Shaping a minibinder against the PH domain of FAN

The target was the BEACH-type PH domain of human protein FAN: NISEKLHMECKAEMVTPLVTNPGHVCITDTNLYFQPLNGYPKPVVQITLQDVRRIYKRRHGLMPLGLEVFCTEDDLCSDIYLKFYEPQDRDDLYFYIA

The starting design was an 86-residue minibinder: GLLEELKFILKILDELERILNGYGDYESKRYKKDIKIYKTAIIKFINYLEENEGREEEEVVEMIKNHIDLSKNLIQRILAMIEEDQ

Predicted starting complex, target first:
Amino acid sequence: NISEKLHMECKAEMVTPLVTNPGHVCITDTNLYFQPLNGYPKPVVQITLQDVRRIYKRRHGLMPLGLEVFCTEDDLCSDIYLKFYEPQDRDDLYFYIA
Amino acid sequence: GLLEELKFILKILDELERILNGYGDYESKRYKKDIKIYKTAIIKFINYLEENEGREEEEVVEMIKNHIDLSKNLIQRILAMIEEDQ
Repeated sequence: NISEKLHMECKAEMVTPLVTNPGHVCITDTNLYFQPLNGYPKPVVQITLQDVRRIYKRRHGLMPLGLEVFCTEDDLCSDIYLKFYEPQDRDDLYFYIA
Repeated sequence: GLLEELKFILKILDELERILNGYGDYESKRYKKDIKIYKTAIIKFINYLEENEGREEEEVVEMIKNHIDLSKNLIQRILAMIEEDQ
């Protein structure tokens, strides 16, 4: 069996229109995952990296902590906005995807 | 205060929605959907503040402050996208 290789994991928040959801981001050879913390009802978000159409480094307030990922328009994949706690984690993830 | 800030943000979101109507790309359509959700919440918070002047619950006030922060973040992202398309 071939397992998916994990390259990076860090803490982040998924920002939705009405709430932020703290959790963990991880990235593998083929996928980006966001796992909300226990007690939050949102499901695990999975984004296939081949479906990523655009990715933007964003400022969140005054800090360089945001990453906005848009998927293909015909895709079942969800767009996601992530707010990181550390600028280096945001930049590292950007390099894996870009 | 919070009421004035919410009303200001609502005006900005109205204007951004109008501007985005001139765009046809996926990102713009996604942002317009988000704007509608944010505006709905802002209107409810404006009504709350007007109806409960001097009696505001701390929990609701924190929800409003959080929504203001999220709205400002959305506005920043939309403006950044517009500038990149020039």

The site was a stretch of target strands and loops, where aromatic Y56, F70 and Y81 lay among charged R54, R58, E68 and D79. The binder's second helix reached from target F70 to the loop at P17, while its third lay against target H60, Y81 and Y56. Nobody measured binding here; every structure and outcome came from computational prediction.

The first step was D to F at position 69, for which predicted binding held steady. On the third helix, the aspartate had no stable partner, whereas phenylalanine rested against target H60 and G61. Binder L70 lost its contacts with target L18 and V19, perhaps offsetting that gain. The start remained the current lead.

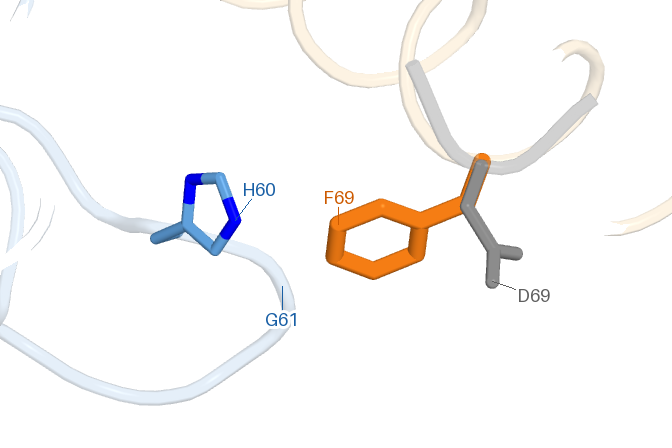
D to F at position 69, with the old side chain in gray, the new one in orange and target H60 and G61 in blue. Throughout, dashed lines are the polar contacts of just the one model drawn; the description keeps to bonds found in a majority of the models.

Next came E to I at position 84, and the result was predicted to bind as tightly as the current lead. Late in the third helix, glutamate had leaned on target Y56, while isoleucine found no lasting contact. That interaction seemed dispensable, and the mutation was not kept.

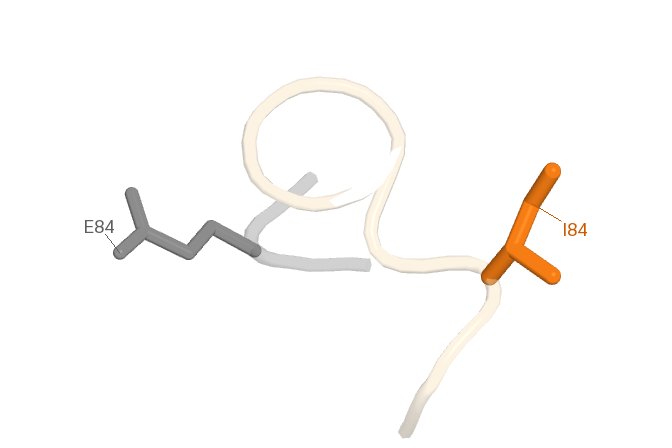
E to I at position 84, with the old binder laid onto the new pose.

The prediction for N to D at position 73 was that binding stayed about the same. Asparagine had hydrogen-bonded to target H60 and Y81. Aspartate held only Y81, but binder D69 picked up a bond to H60, possibly compensating. Asparagine stayed.

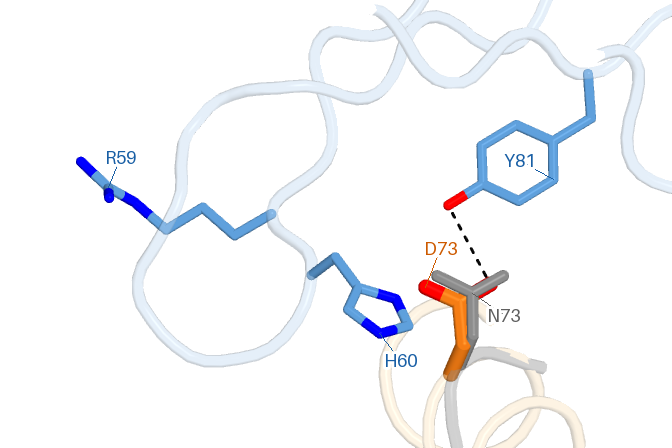
N to D at position 73, beside target R59, H60 and Y81.

After R to H at position 30, the binder showed a loss in predicted affinity. This second-helix arginine had lain against target F70 and formed a salt bridge with D79. Histidine touched both and hydrogen-bonded to D79, but being mostly neutral, it probably made a poor substitute for the charge pair. The mutation was dropped.

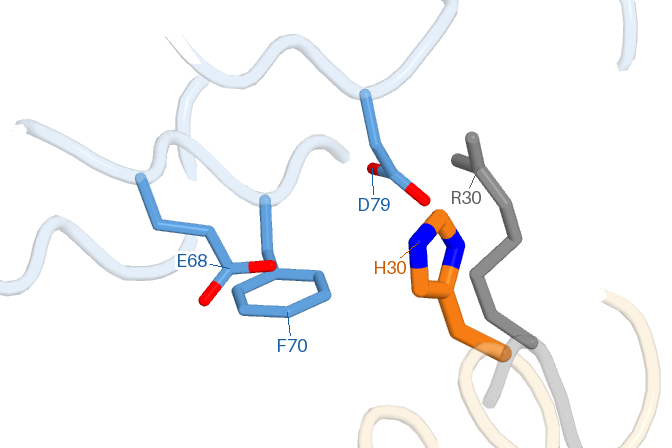
R to H at position 30, beside target E68, F70 and D79.

The computed effect of E to W at position 27 was positive. Tryptophan gave up the glutamate's salt bridges to target R53 and R54 and kept its contact with F70. Over on the third helix, binder M81 settled against target Y56 and F70, so the benefit may have been indirect. This became the current lead.

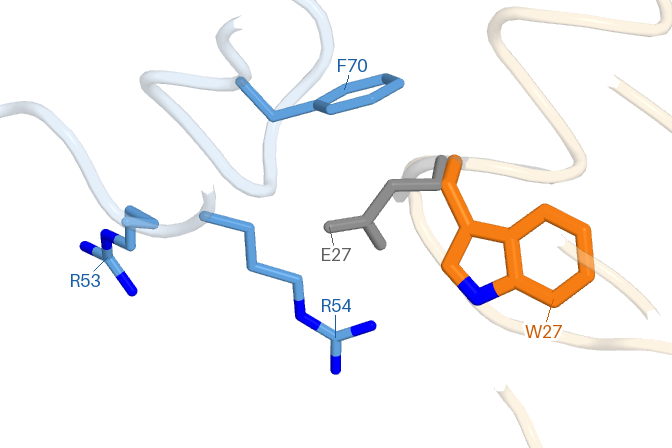
E to W at position 27, beside target R53, R54 and F70.

For Y to H at position 26, modelled binding was higher. In the current lead, tyrosine had touched target F70 and E73. The smaller histidine sat against E73 and D79 and hydrogen-bonded to D79. Tyrosine had made that bond in the starting design, so the bond alone was an unlikely explanation. Histidine was carried forward with W27.

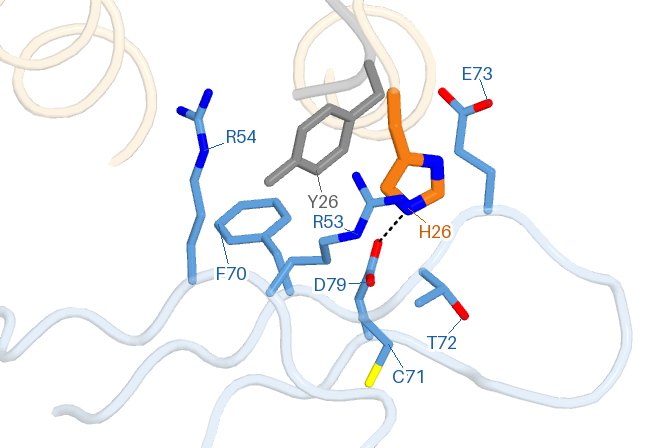
Y to H at position 26, with target residues including F70, E73 and D79.

The next step combined Y to V at position 38, R to Y at position 77 and M to E at position 81, and the result was predicted to bind far more loosely than the current lead. Valine still touched target P17 but lost the hydrogen bond to its backbone. Tyrosine 77 exchanged a salt bridge with target E68 for hydrogen bonds to target Y81 and the R59 backbone. Glutamate traded contact with target Y56 and F70 for a salt bridge to R58. This step alone could not apportion the blame, and none was kept.

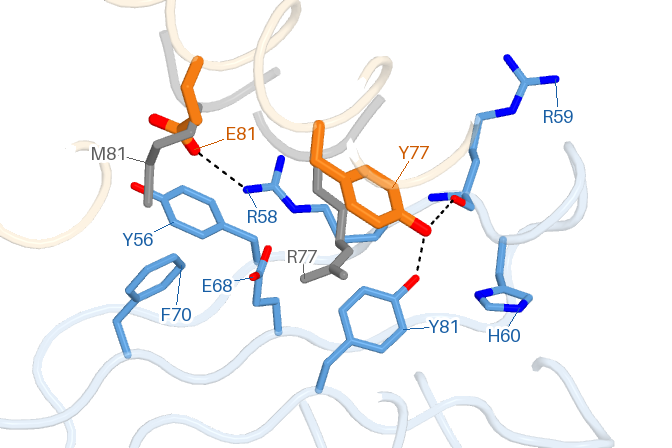
R to Y at position 77 and M to E at position 81, with target residues including Y56, R58, E68 and Y81.

On its own, M to E at position 81 was expected to weaken binding greatly. Glutamate formed salt bridges with target R54 and R58 and still touched Y56, but lost the methionine's contact with F70. Stripping water from a carboxylate beside aromatic rings may have cost more than the bridges repaid. The mutation, enough by itself for a large loss, was discarded.

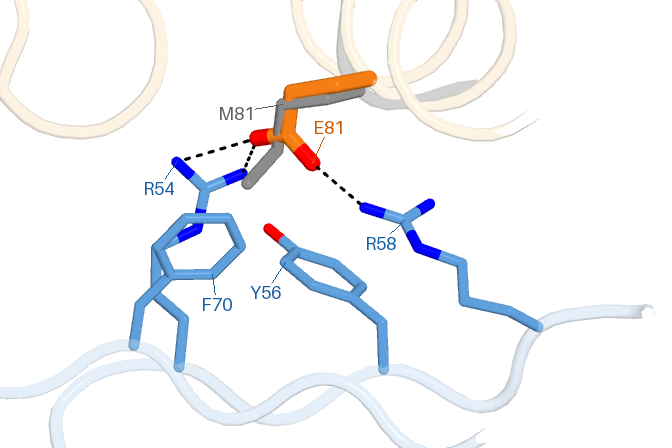
M to E at position 81, beside target R54, Y56, R58 and F70.

After L to I at position 70, predicted affinity was level with the current lead. Both side chains only grazed the target around V15, T16 and P17, so moving the branch point probably had little to affect. Leucine stayed.

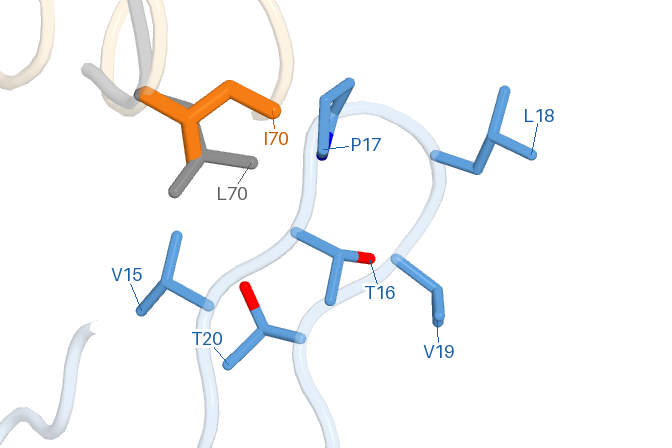
L to I at position 70, beside target V15 through T20.

The modelled effect of M to D at position 81 was strongly negative. No reliable pose emerged, so what replaced the methionine's contacts with target Y56 and F70 was unknown. The result did fit the idea that acids were unwelcome here, and methionine stayed.

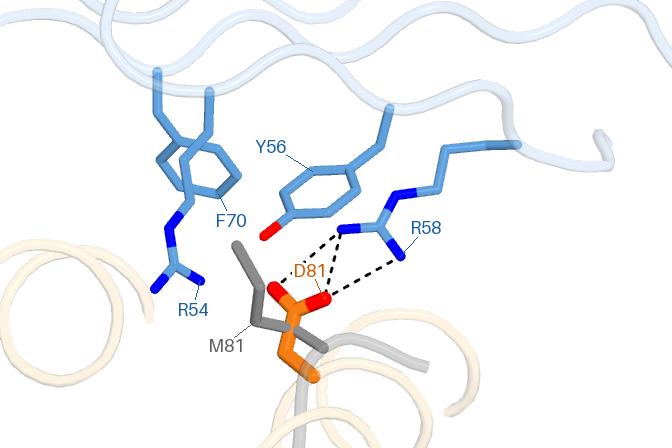
M to D at position 81, with target R54, Y56, R58 and F70.

For A to L at position 80, predicted binding was lower. Both residues merely brushed target R58. Elsewhere, binder Y38 lost its hydrogen bond to target P17, and binder N73 no longer nestled against target Y81. The contacts gave no clear cause, and alanine was retained.

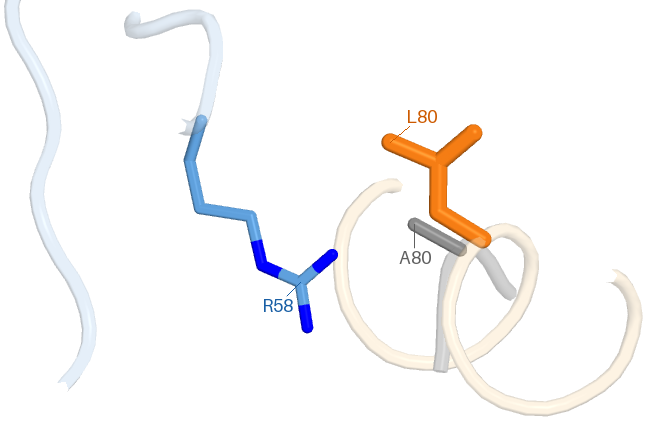
A to L at position 80, beside target R58.

Then came Y to Q at position 38, L to Y at position 70 and Q to L at position 76, together predicted to bind as tightly as the current lead. Glutamine 38 lost the backbone bond to target P17 and scarcely reached it, while tyrosine 70 lay against target V15, T16 and P17, which leucine had only skimmed. Position 76 lost its faint touch on target R59 and G61. Gains and losses may have cancelled, and the current lead stood.

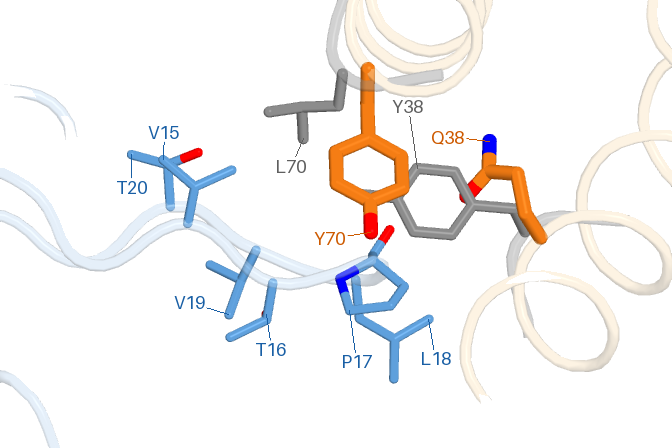
L to Y at position 70 and Y to Q at position 38, beside target V15 through T20.

The prediction for W to E at position 27, D to F at position 69 and M to F at position 81 was that together they strengthened binding. Glutamate regained a salt bridge with target R54 while still touching F70, and phenylalanine 69 covered target H60 and G61, where aspartate had been idle. Phenylalanine 81 only brushed target Y56 and R58, a lighter contact than methionine's, and binder D85 gained a hydrogen bond to Y56. No single mutation could be credited, and all three entered the current lead.

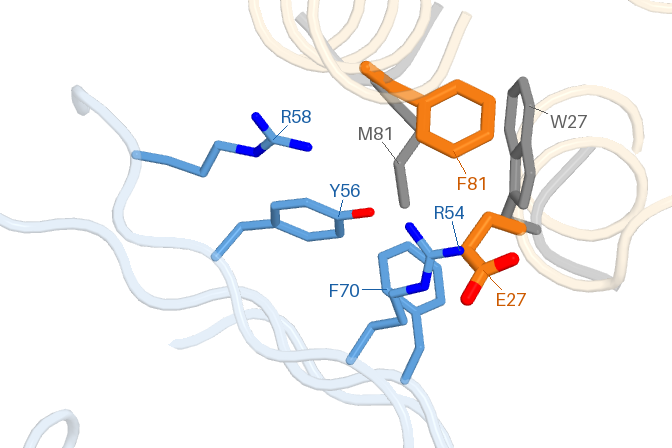
W to E at position 27 and M to F at position 81, beside target R54, Y56, R58 and F70.

After D to S at position 25, computed affinity matched the current lead. This binder loop position went from having no stable partner to faintly touching target R53, suggesting a peripheral role. The mutation was left behind.

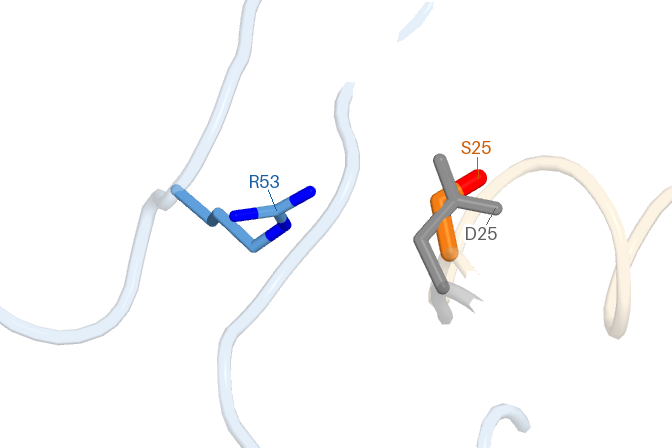
D to S at position 25, beside target R53.

The predicted effect of H to Y at position 26 was negative. Tyrosine kept the histidine's contacts with target F70 and D79, hydrogen bond included, and added E73. The contacts therefore did not explain the preference, though the smaller ring may have fitted this acidic loop more easily. Histidine, favored in both directions, stayed.

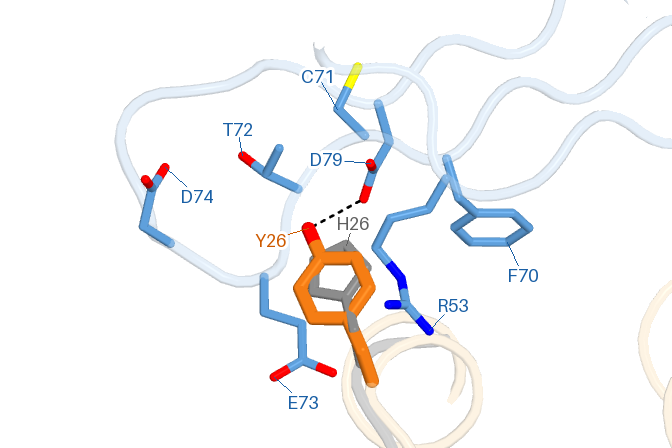
H to Y at position 26, with target residues including F70, E73 and D79.

For R to F at position 77, modelled binding was lower. Phenylalanine still lay against target R58, E68 and Y81, but the salt bridge to E68 and a backbone hydrogen bond with R58 were gone. Bulk apparently could not replace the arginine's polar interactions, and the mutation was rejected.

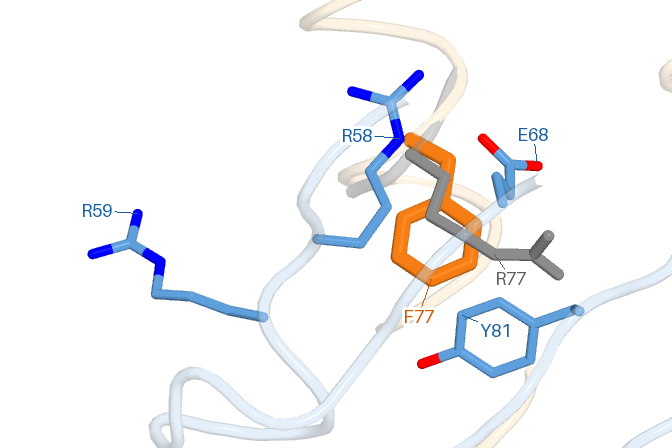
R to F at position 77, beside target R58, R59, E68 and Y81.

The best design came from step 13 and differed from the start by Y to H at position 26, D to F at position 69 and M to F at position 81. It was predicted to bind far better than the start, with moderate confidence in its interface.

Its sequence was: GLLEELKFILKILDELERILNGYGDHESKRYKKDIKIYKTAIIKFINYLEENEGREEEEVVEMIKNHIFLSKNLIQRILAFIEEDQ

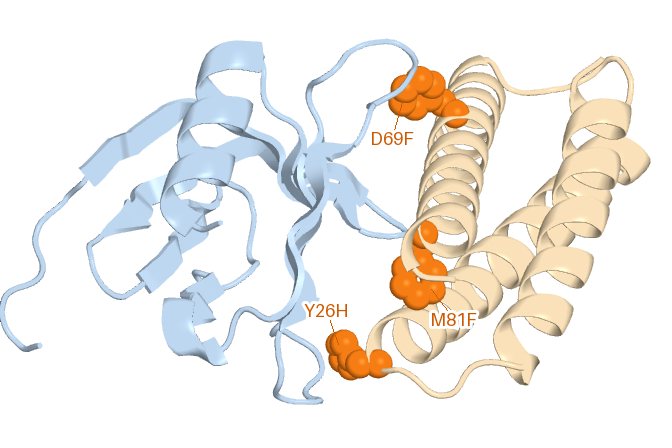
The final complex, with the target in pale blue, the binder in pale orange and side chains that differ from the start as orange spheres.

The predictions favored a binder that met the target's acids with arginines: R30 for target D79 and R77 for target E68. On the second helix, they preferred histidine to tyrosine at position 26, while binder Y31 bonded to target R58 and E68, and binder I37 and Y38 covered target P17. Both glutamate and tryptophan at position 27 appeared in improved designs.

On the third helix, either asparagine or aspartate at position 73 could bond to target Y81. Position 81 fared best with a hydrophobic methionine or phenylalanine, and phenylalanine at 69 accompanied a gain only in combination. The changes to avoid were histidine at 30, phenylalanine at 77, leucine at 80 and, above all, an acid at 81, even with target arginines within reach.